Antibody mutations at the surface of a ParB N-terminal domain

The surface covered by this antibody Fv combined a tryptophan-bearing helical stretch, largely hydrophobic strands and loops with acidic side chains. It belonged to the target, a ParB N-terminal domain-containing protein from Actinomycetes, possibly represented here by a single domain.

Target sequence: MSQREFFQFLAYRWDVTKAQQIAATLPVHRFDPQPWFGWLNAVALNEEHISTVDLDRPIIAVRLREAEGNAMIIDGWHRIARAQREGVTALPIVVLSEDQEYQVRIFGGDKPGKHGS

Starting design: VH: QVQLVQSGGEVKKPGASVKVSCKASGYTSKNSFISWVRQAPGQGLEWMGWIHLAFGVTKYAQKVQGRVSMTIDTHTSTANMELRSLRSDDTAVYYCAKTKQYDILDDDYDDEYVWGQGTTVTVSS VL: DVVMTQSPLSLPVTLGQPASISCRSSQSLVRSNGNTYLSWFQQRPGQSPRRLIYKASNRASGVPDRFSGSGSGTDFTLKISRVEAEDVGVYYCMQDLQIPYTFGGGTKVEIK

This is the structural model for those sequences.
Amino acid sequence: MSQREFFQFLAYRWDVTKAQQIAATLPVHRFDPQPWFGWLNAVALNEEHISTVDLDRPIIAVRLREAEGNAMIIDGWHRIARAQREGVTALPIVVLSEDQEYQVRIFGGDKPGKHGS
Amino acid sequence: QVQLVQSGGEVKKPGASVKVSCKASGYTSKNSFISWVRQAPGQGLEWMGWIHLAFGVTKYAQKVQGRVSMTIDTHTSTANMELRSLRSDDTAVYYCAKTKQYDILDDDYDDEYVWGQGTTVTVSS
Amino acid sequence: DVVMTQSPLSLPVTLGQPASISCRSSQSLVRSNGNTYLSWFQQRPGQSPRRLIYKASNRASGVPDRFSGSGSGTDFTLKISRVEAEDVGVYYCMQDLQIPYTFGGGTKVEIK
Repeated sequence: MSQREFFQFLAYRWDVTKAQQIAATLPVHRFDPQPWFGWLNAVALNEEHISTVDLDRPIIAVRLREAEGNAMIIDGWHRIARAQREGVTALPIVVLSEDQEYQVRIFGGDKPGKHGS
Repeated sequence: QVQLVQSGGEVKKPGASVKVSCKASGYTSKNSFISWVRQAPGQGLEWMGWIHLAFGVTKYAQKVQGRVSMTIDTHTSTANMELRSLRSDDTAVYYCAKTKQYDILDDDYDDEYVWGQGTTVTVSS
Repeated sequence: DVVMTQSPLSLPVTLGQPASISCRSSQSLVRSNGNTYLSWFQQRPGQSPRRLIYKASNRASGVPDRFSGSGSGTDFTLKISRVEAEDVGVYYCMQDLQIPYTFGGGTKVEIK
């Protein structure tokens, strides 16, 4: 584990590397990104990365207990942006349960901040 | 049944600010957006922005970007829209509306859209 | 953003006669699940909008059966089989496929 990926949004931060490890054991579903294109302006994107991402790598979403099980995409926003540009209507996705989300949550909600806590 | 009740109408001068509130009664689900839509006299419906009830994420229409703030007070179940630096062409009826968030794996769309009663904002010198 | 275009802008009608309103979207409103995400709203004078049709062709609860919606892809129609006096108002199409949900320019229905 030479490098870890993180995703931070609002007051939450997640360990994406750990989420990817959990996701490898879970079913892959079909995801239609089209309703989510409106979210692209609310997340930080590197425009140069959009054309280089692998659309076959599953998107990772997590279900938040504080949001009544609503999902947040924590890995794959560049793939969604590429799907918008290319008219792709199906992407692979894995969804972590609320308990799995809490395991990969670094801080946010009722999980206090600070690495190493 | 969910109802959206908005604050009362206001008369403002150019350069002032207005805050319109939208309170949900009987509402408990955070799987929704509040959209703000305005309608100038004799004109069509113009989308101003949305806010997600669970995450507080906002997106504003470009025409009002920089002048508008949308917030949620979850304690009081109240959405607020503030429009600053008012101009005469901001005169309109302002509506809040609740719309459904699509689930990440399913597309379960209900047929209930809920609109507030509207709040008239008049901007005159 | 998805652009919605309505026609006509004004529609004078005779009581008891049919009326038809057209709406076009700048992109397909069909999702991969096969559903089409187009709603029709009625705004009577002095009132908030009320949804008549969802998913292109389904009547919302309490909407009279004289209202029907049709179309798919990018071209849509709202029909009123026999216009009644209470049908006066402005009708809007709206796409609800992706946020921001956007409206057509409206069609004003008047009794002539």

All structures and effects on binding described here came from computation rather than experiment. Binder residues are marked VH or VL, and numbering runs sequentially along each chain. Each candidate was built on, and compared with, the best design so far, called the working design.

1. For the variant with VH F33A, VH T99D and VL I99S, the predicted affinity held about steady. VH F33 had rested against target W39, and VL I99 had grazed target G38 and W39; their smaller replacements made no lasting contact. VH position 99 made none before or after. New contacts elsewhere, including a hydrogen bond from VL Q98 to target Q34, may have compensated, or the lost ones may have mattered little. The mutations were not kept.

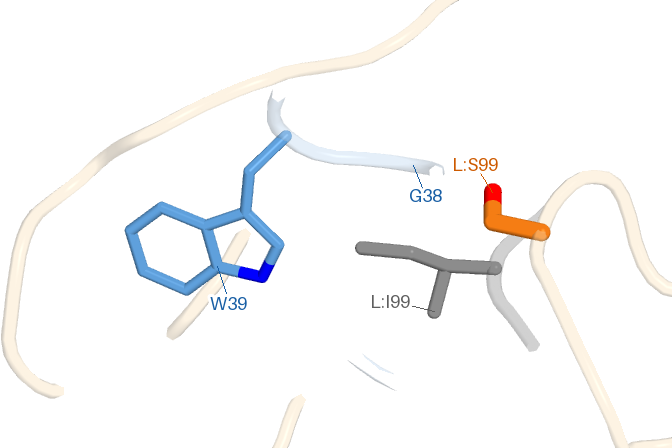
VL I99S is shown near target G38 and W39, with the old side chain gray, the new one orange and target residues blue. Only one of the repeated predictions is pictured each time, with dashes for its possible hydrogen bonds; the description keeps to bonds found in a majority of the models.

2. VH H52I, F55I, V57F and I104Y together were expected to lower affinity sharply. VH H52, F55 and V57 had covered a patch including target F9, W39, L64 and M72, while VH I104 had nestled among target F31, W36, A61, A71, I73 and I93. The candidate could not be placed reliably on the target. Tyrosine may have been too large and polar for that hydrophobic pocket, although the other mutations could also have been responsible. The working design was unchanged.

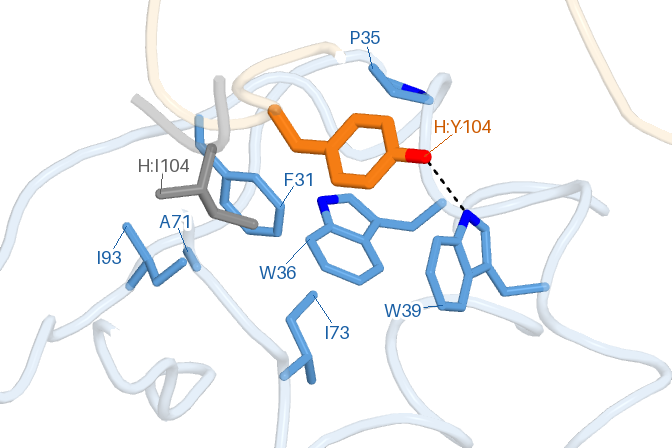
VH I104Y is shown among target F31, P35, W36, W39, A71, I73 and I93.

3. With VH S29R, H52V, V57M and I104A, the modelled association seemed to deteriorate severely. VH S29 had only brushed target E68, whereas VH H52 and V57 had both leaned on target W39. No dependable binding arrangement emerged. Alanine would probably leave much of the VH I104 pocket empty, but its effect was not isolated. The candidate was set aside.

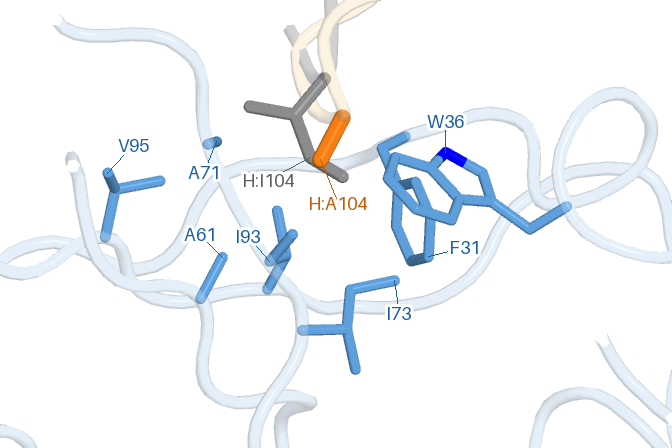
VH I104A is shown with target F31, W36, A61, A71, I73, I93 and V95.

4. Following VL R31Y, the complex was predicted to be far less stable. This CDR-L1 arginine had formed a salt bridge with target D32 and lain against target P35; with tyrosine, the antibody's position became uncertain. Because the mutation came alone, the loss could be traced to this site. A rigid, neutral ring probably could not reproduce arginine's flexible reach and positive charge, and arginine stayed.

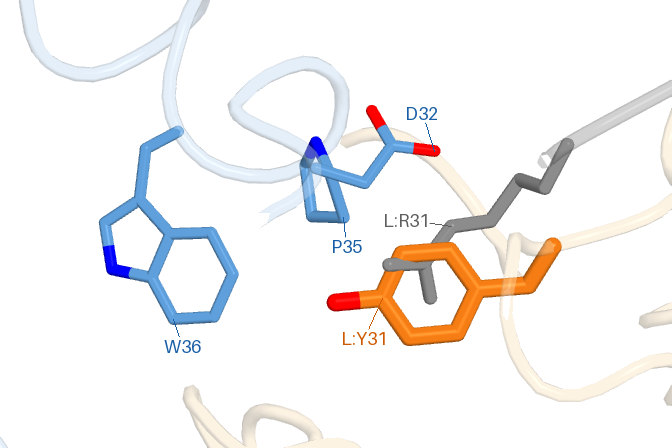
VL R31Y is shown beside target D32, P35 and W36.

5. Computed for VH D103G and L105F with VL R31I and L97K: much weaker binding. VH D103 had paired with target R63, and VL R31 with target D32, so charged partners were removed from both chains. VH L105 had also touched target H29 and V95, and VL L97 had met target Q34. The new complex was too uncertain to interpret, leaving lost charge pairing as a plausible but unproven cause. Nothing was carried forward.

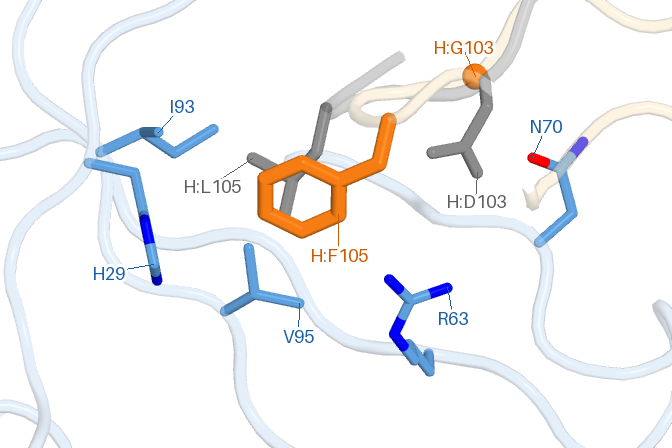
VH L105F and D103G are shown with target H29, R63, N70, I93 and V95.

6. VH Y102P was expected to raise affinity for the target. Tyrosine and proline both sat against target P35, and the only new interaction brought VH D107 near the like-charged target D32, which would normally be unfavorable. The contacts therefore did not explain the gain. Proline restricts the backbone and may have held CDR-H3 in a suitable shape. This candidate became the working design.

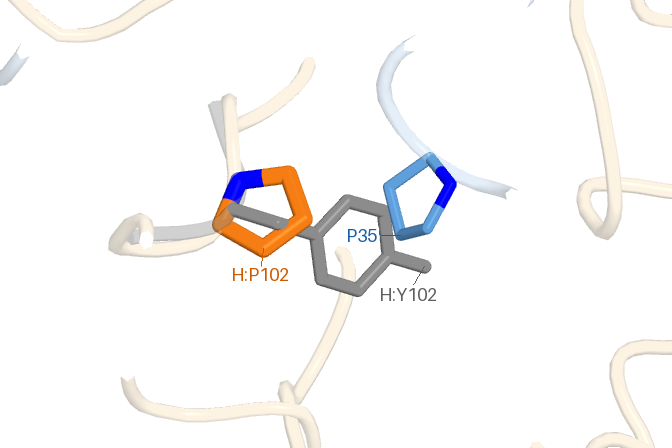
VH Y102P is shown next to target P35.

7. For the variant with VH S29R, D103N and L105F plus VL R31I, the predicted affinity declined steeply. Asparagine is about the size of aspartate but lacks the charge that VH D103 had offered target R63. Likewise, VL I31 could not pair with target D32, and VH F105 added bulk where leucine had met target H29 and V95. With no trustworthy structure, none of these possible causes, or the arginine introduced near target E68, could be singled out. The working design stood.

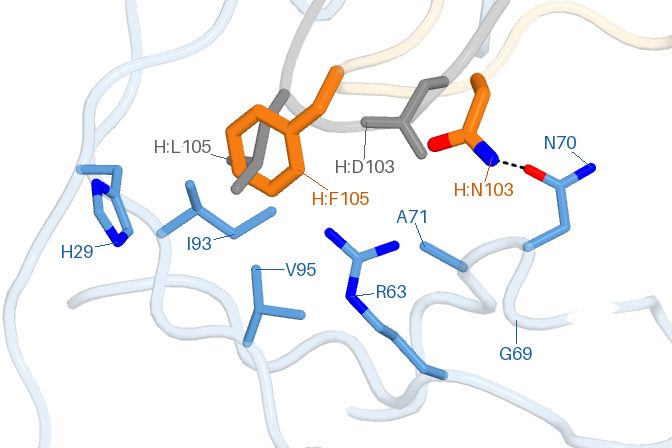
VH L105F and D103N are shown with target residues including H29, R63, N70 and V95.

8. With VH E112G, the modelled association seemed to deteriorate greatly. Neither residue at this CDR-H3 position made a sustained contact with the target. Elsewhere in the loop, however, VH Q101 lost its packing on target W39 and VH I104 lost target A61, while VL S32 gained a hydrogen bond to the backbone of target T89. The effect was probably indirect, with flexible glycine loosening CDR-H3. Glutamate was retained.

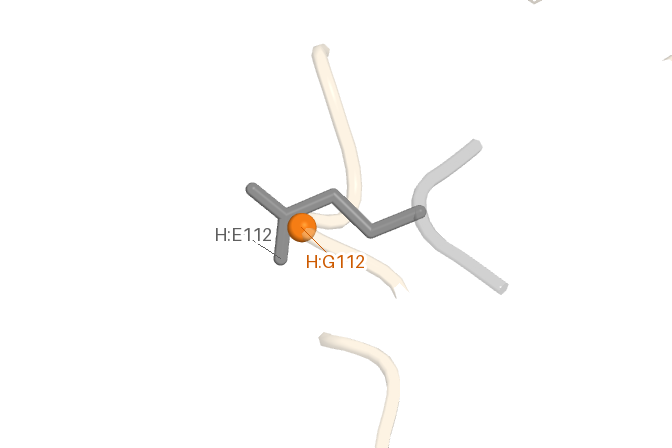
VH E112G is shown with no target residue close enough to be drawn.

9. Following VH F33L and P102R with VL L97Q and Q98N, the computed complex was less stable. VH R102 still reached target P35, and both new VL residues hydrogen-bonded with target Q34. However, VH positions 33 and 101 no longer lay against target W39, and VH A54 lost target A67. Giving up proline's rigidity may have outweighed some added CDR-H2 packing, though the combined mutations left that uncertain. They were dropped.

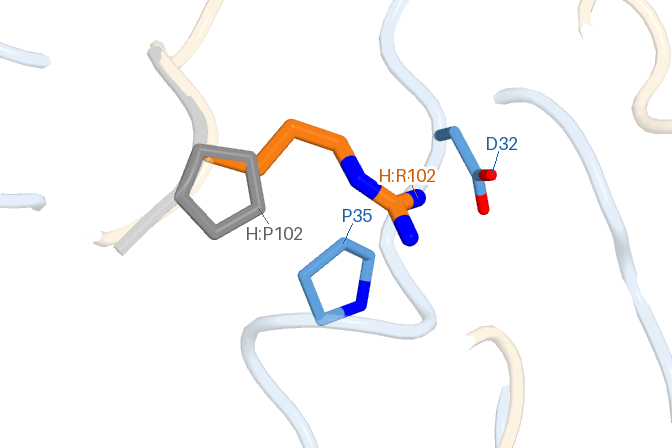
VH P102R is shown near target D32 and P35.

10. Computed for VH Y27F, K30Y and A54L: weaker binding. VH K30 had engaged target E68 through packing and a backbone hydrogen bond, and VH Y27 had skimmed the same residue. Neither replacement held on to the target, whereas VH L54 kept alanine's contact with target A67. The acidic loop probably suited the original lysine and polar hydroxyl better, and the working design remained as it was.

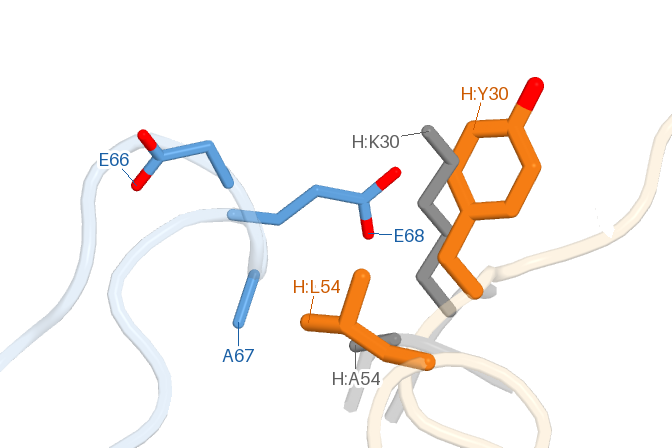
VH A54L and K30Y are shown along target E66, A67 and E68.

11. For the variant with VH A54Y and VL Y37M, L97F and I99H, the predicted affinity improved. Where alanine had met only target A67, VH Y54 also lay against target E66 and hydrogen-bonded to target Y12. Neighboring VH F55 exchanged target A67 for F9 and L10. VL F97 made a backbone hydrogen bond with target Q34 in place of leucine's packing, while VL positions 37 and 99 still made little or no contact. Tyrosine's long ring and hydroxyl offered a likely explanation, though they were not tested alone. All four mutations entered the working design.

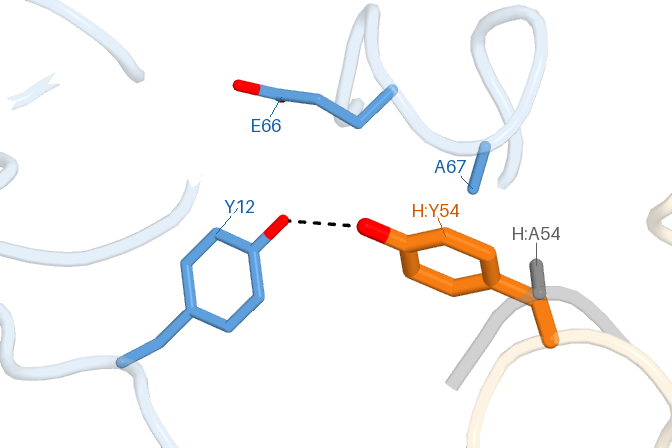
VH A54Y is shown with target Y12, E66 and A67.

12. VH Y54R, F55T and Q101R with VL S32G were expected to lower affinity substantially. VH R54 bonded to the backbone of target E66 but lost the link to target Y12, and the small VH T55 no longer reached target L64 or M72. VL G32 traded serine's bonds to target D32 and T89 for a backbone bond to target R30. VH R101 added a bond to the backbone of target A71, and VL R31 regained its salt bridge, which the working design lacked. These polar gains apparently could not offset the losses, and the candidate was discarded.

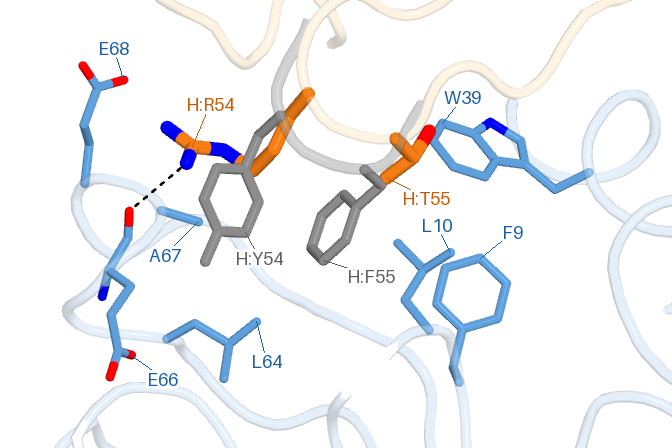
VH F55T and Y54R are shown with target F9, L10, W39, L64, E66, A67 and E68.

13. With VH V57L and VL R31I and S32P, the modelled association seemed to deteriorate drastically. VH V57 had fitted against target F9, W39 and A42, VL R31 had lain along target Q34 and P35, and VL S32 had bonded to target D32 and T89. The new contacts could not be established. Proline lacks both serine's hydroxyl and its backbone NH, so CDR-L1 may have become too nonpolar for this edge of the site. No mutation was retained.

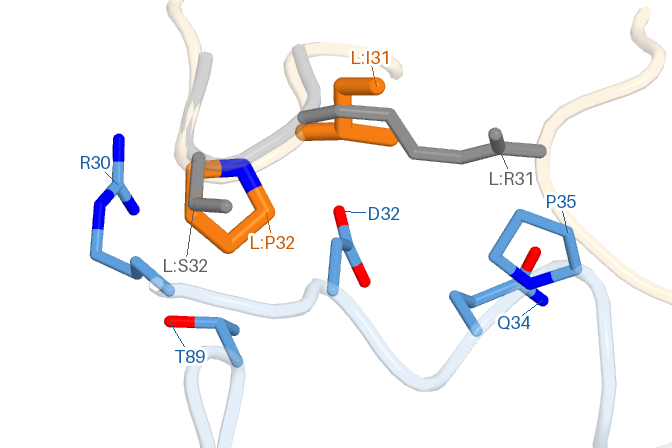
VL S32P and R31I, laid onto the earlier design's pose, are shown with target R30, D32, Q34, P35 and T89.

14. Following VH S29L, Y54G and Q101A, the predicted complex was much less stable. VH L29 could not keep serine's hydrogen bond to target E68, VH G54 lost target Y12, E66 and A67, and VH A101 fell short of target W36 and W39. Stripping away these interactions probably cost more than VH I104 recovered through extra packing. The working design was kept.

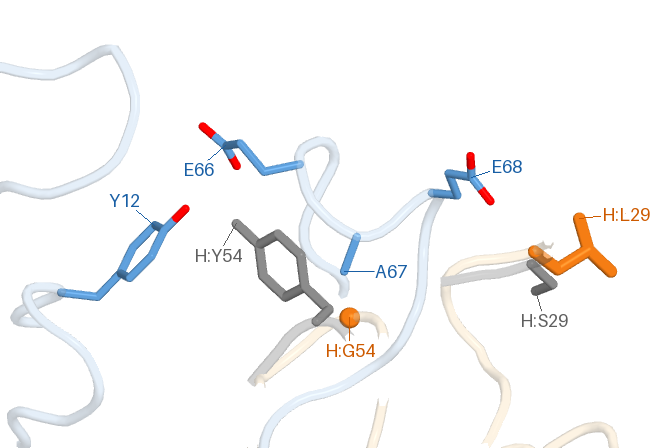
VH Y54G and S29L are shown with target Y12, E66, A67 and E68.

15. Computed for VH T28V and F33K with VL T36S: tighter binding. None of the new residues held a persistent contact, and VH F33 had by then only grazed target W39. Elsewhere, VH Q101 gained a hydrogen bond to the backbone of target P35, VH I104 recovered target A61, and VL R31 paired again with target D32, although CDR-H1 lost hydrogen bonds to target E68 and N70. The benefit seemed indirect and could not be assigned to one mutation. All three were kept.

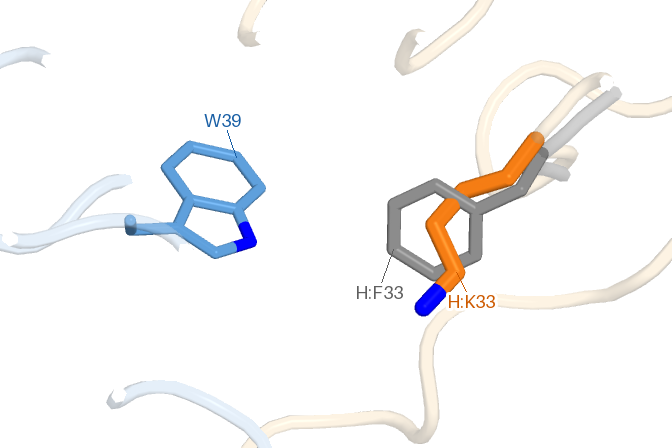
VH F33K is shown near target W39.

Candidate 15 was the best overall and was predicted to bind far better than the starting design. It carried VH T28V, F33K, A54Y and Y102P, and VL T36S, Y37M, L97F and I99H.

Final design: VH: QVQLVQSGGEVKKPGASVKVSCKASGYVSKNSKISWVRQAPGQGLEWMGWIHLYFGVTKYAQKVQGRVSMTIDTHTSTANMELRSLRSDDTAVYYCAKTKQPDILDDDYDDEYVWGQGTTVTVSS VL: DVVMTQSPLSLPVTLGQPASISCRSSQSLVRSNGNSMLSWFQQRPGQSPRRLIYKASNRASGVPDRFSGSGSGTDFTLKISRVEAEDVGVYYCMQDFQHPYTFGGGTKVEIK

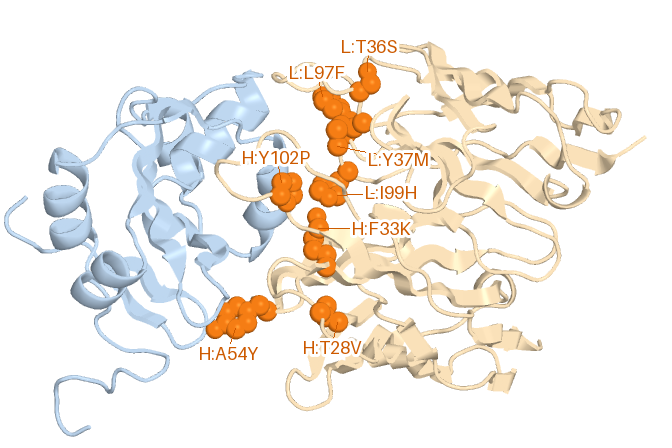
The whole final complex is shown with the target pale blue, the binder pale orange and side chains that differ from the start as orange spheres.

The predictions favored a hydrophobic center: aliphatic VH I104 in the pocket around target F31 and W36, VH L105 beside it, and aromatic VH F55 with compact VH V57 over target F9 and W39. VH Q101 and a proline at VH 102 suited the helical stretch. Around that center, they favored matched polar groups, with VH D103 opposite target R63, VL R31 and S32 at target D32, VH K30 at target E68, and VH Y54 reaching target Y12.

Single mutations gave the clearest guidance, favoring VH P102 and arguing against tyrosine at VL 31 or glycine at VH 112, even though the latter lay off the interface. Less directly, the combined mutations argued against resizing VH I104, shrinking the aromatic rings of CDR-H2 or neutralizing the salt-bridge partners.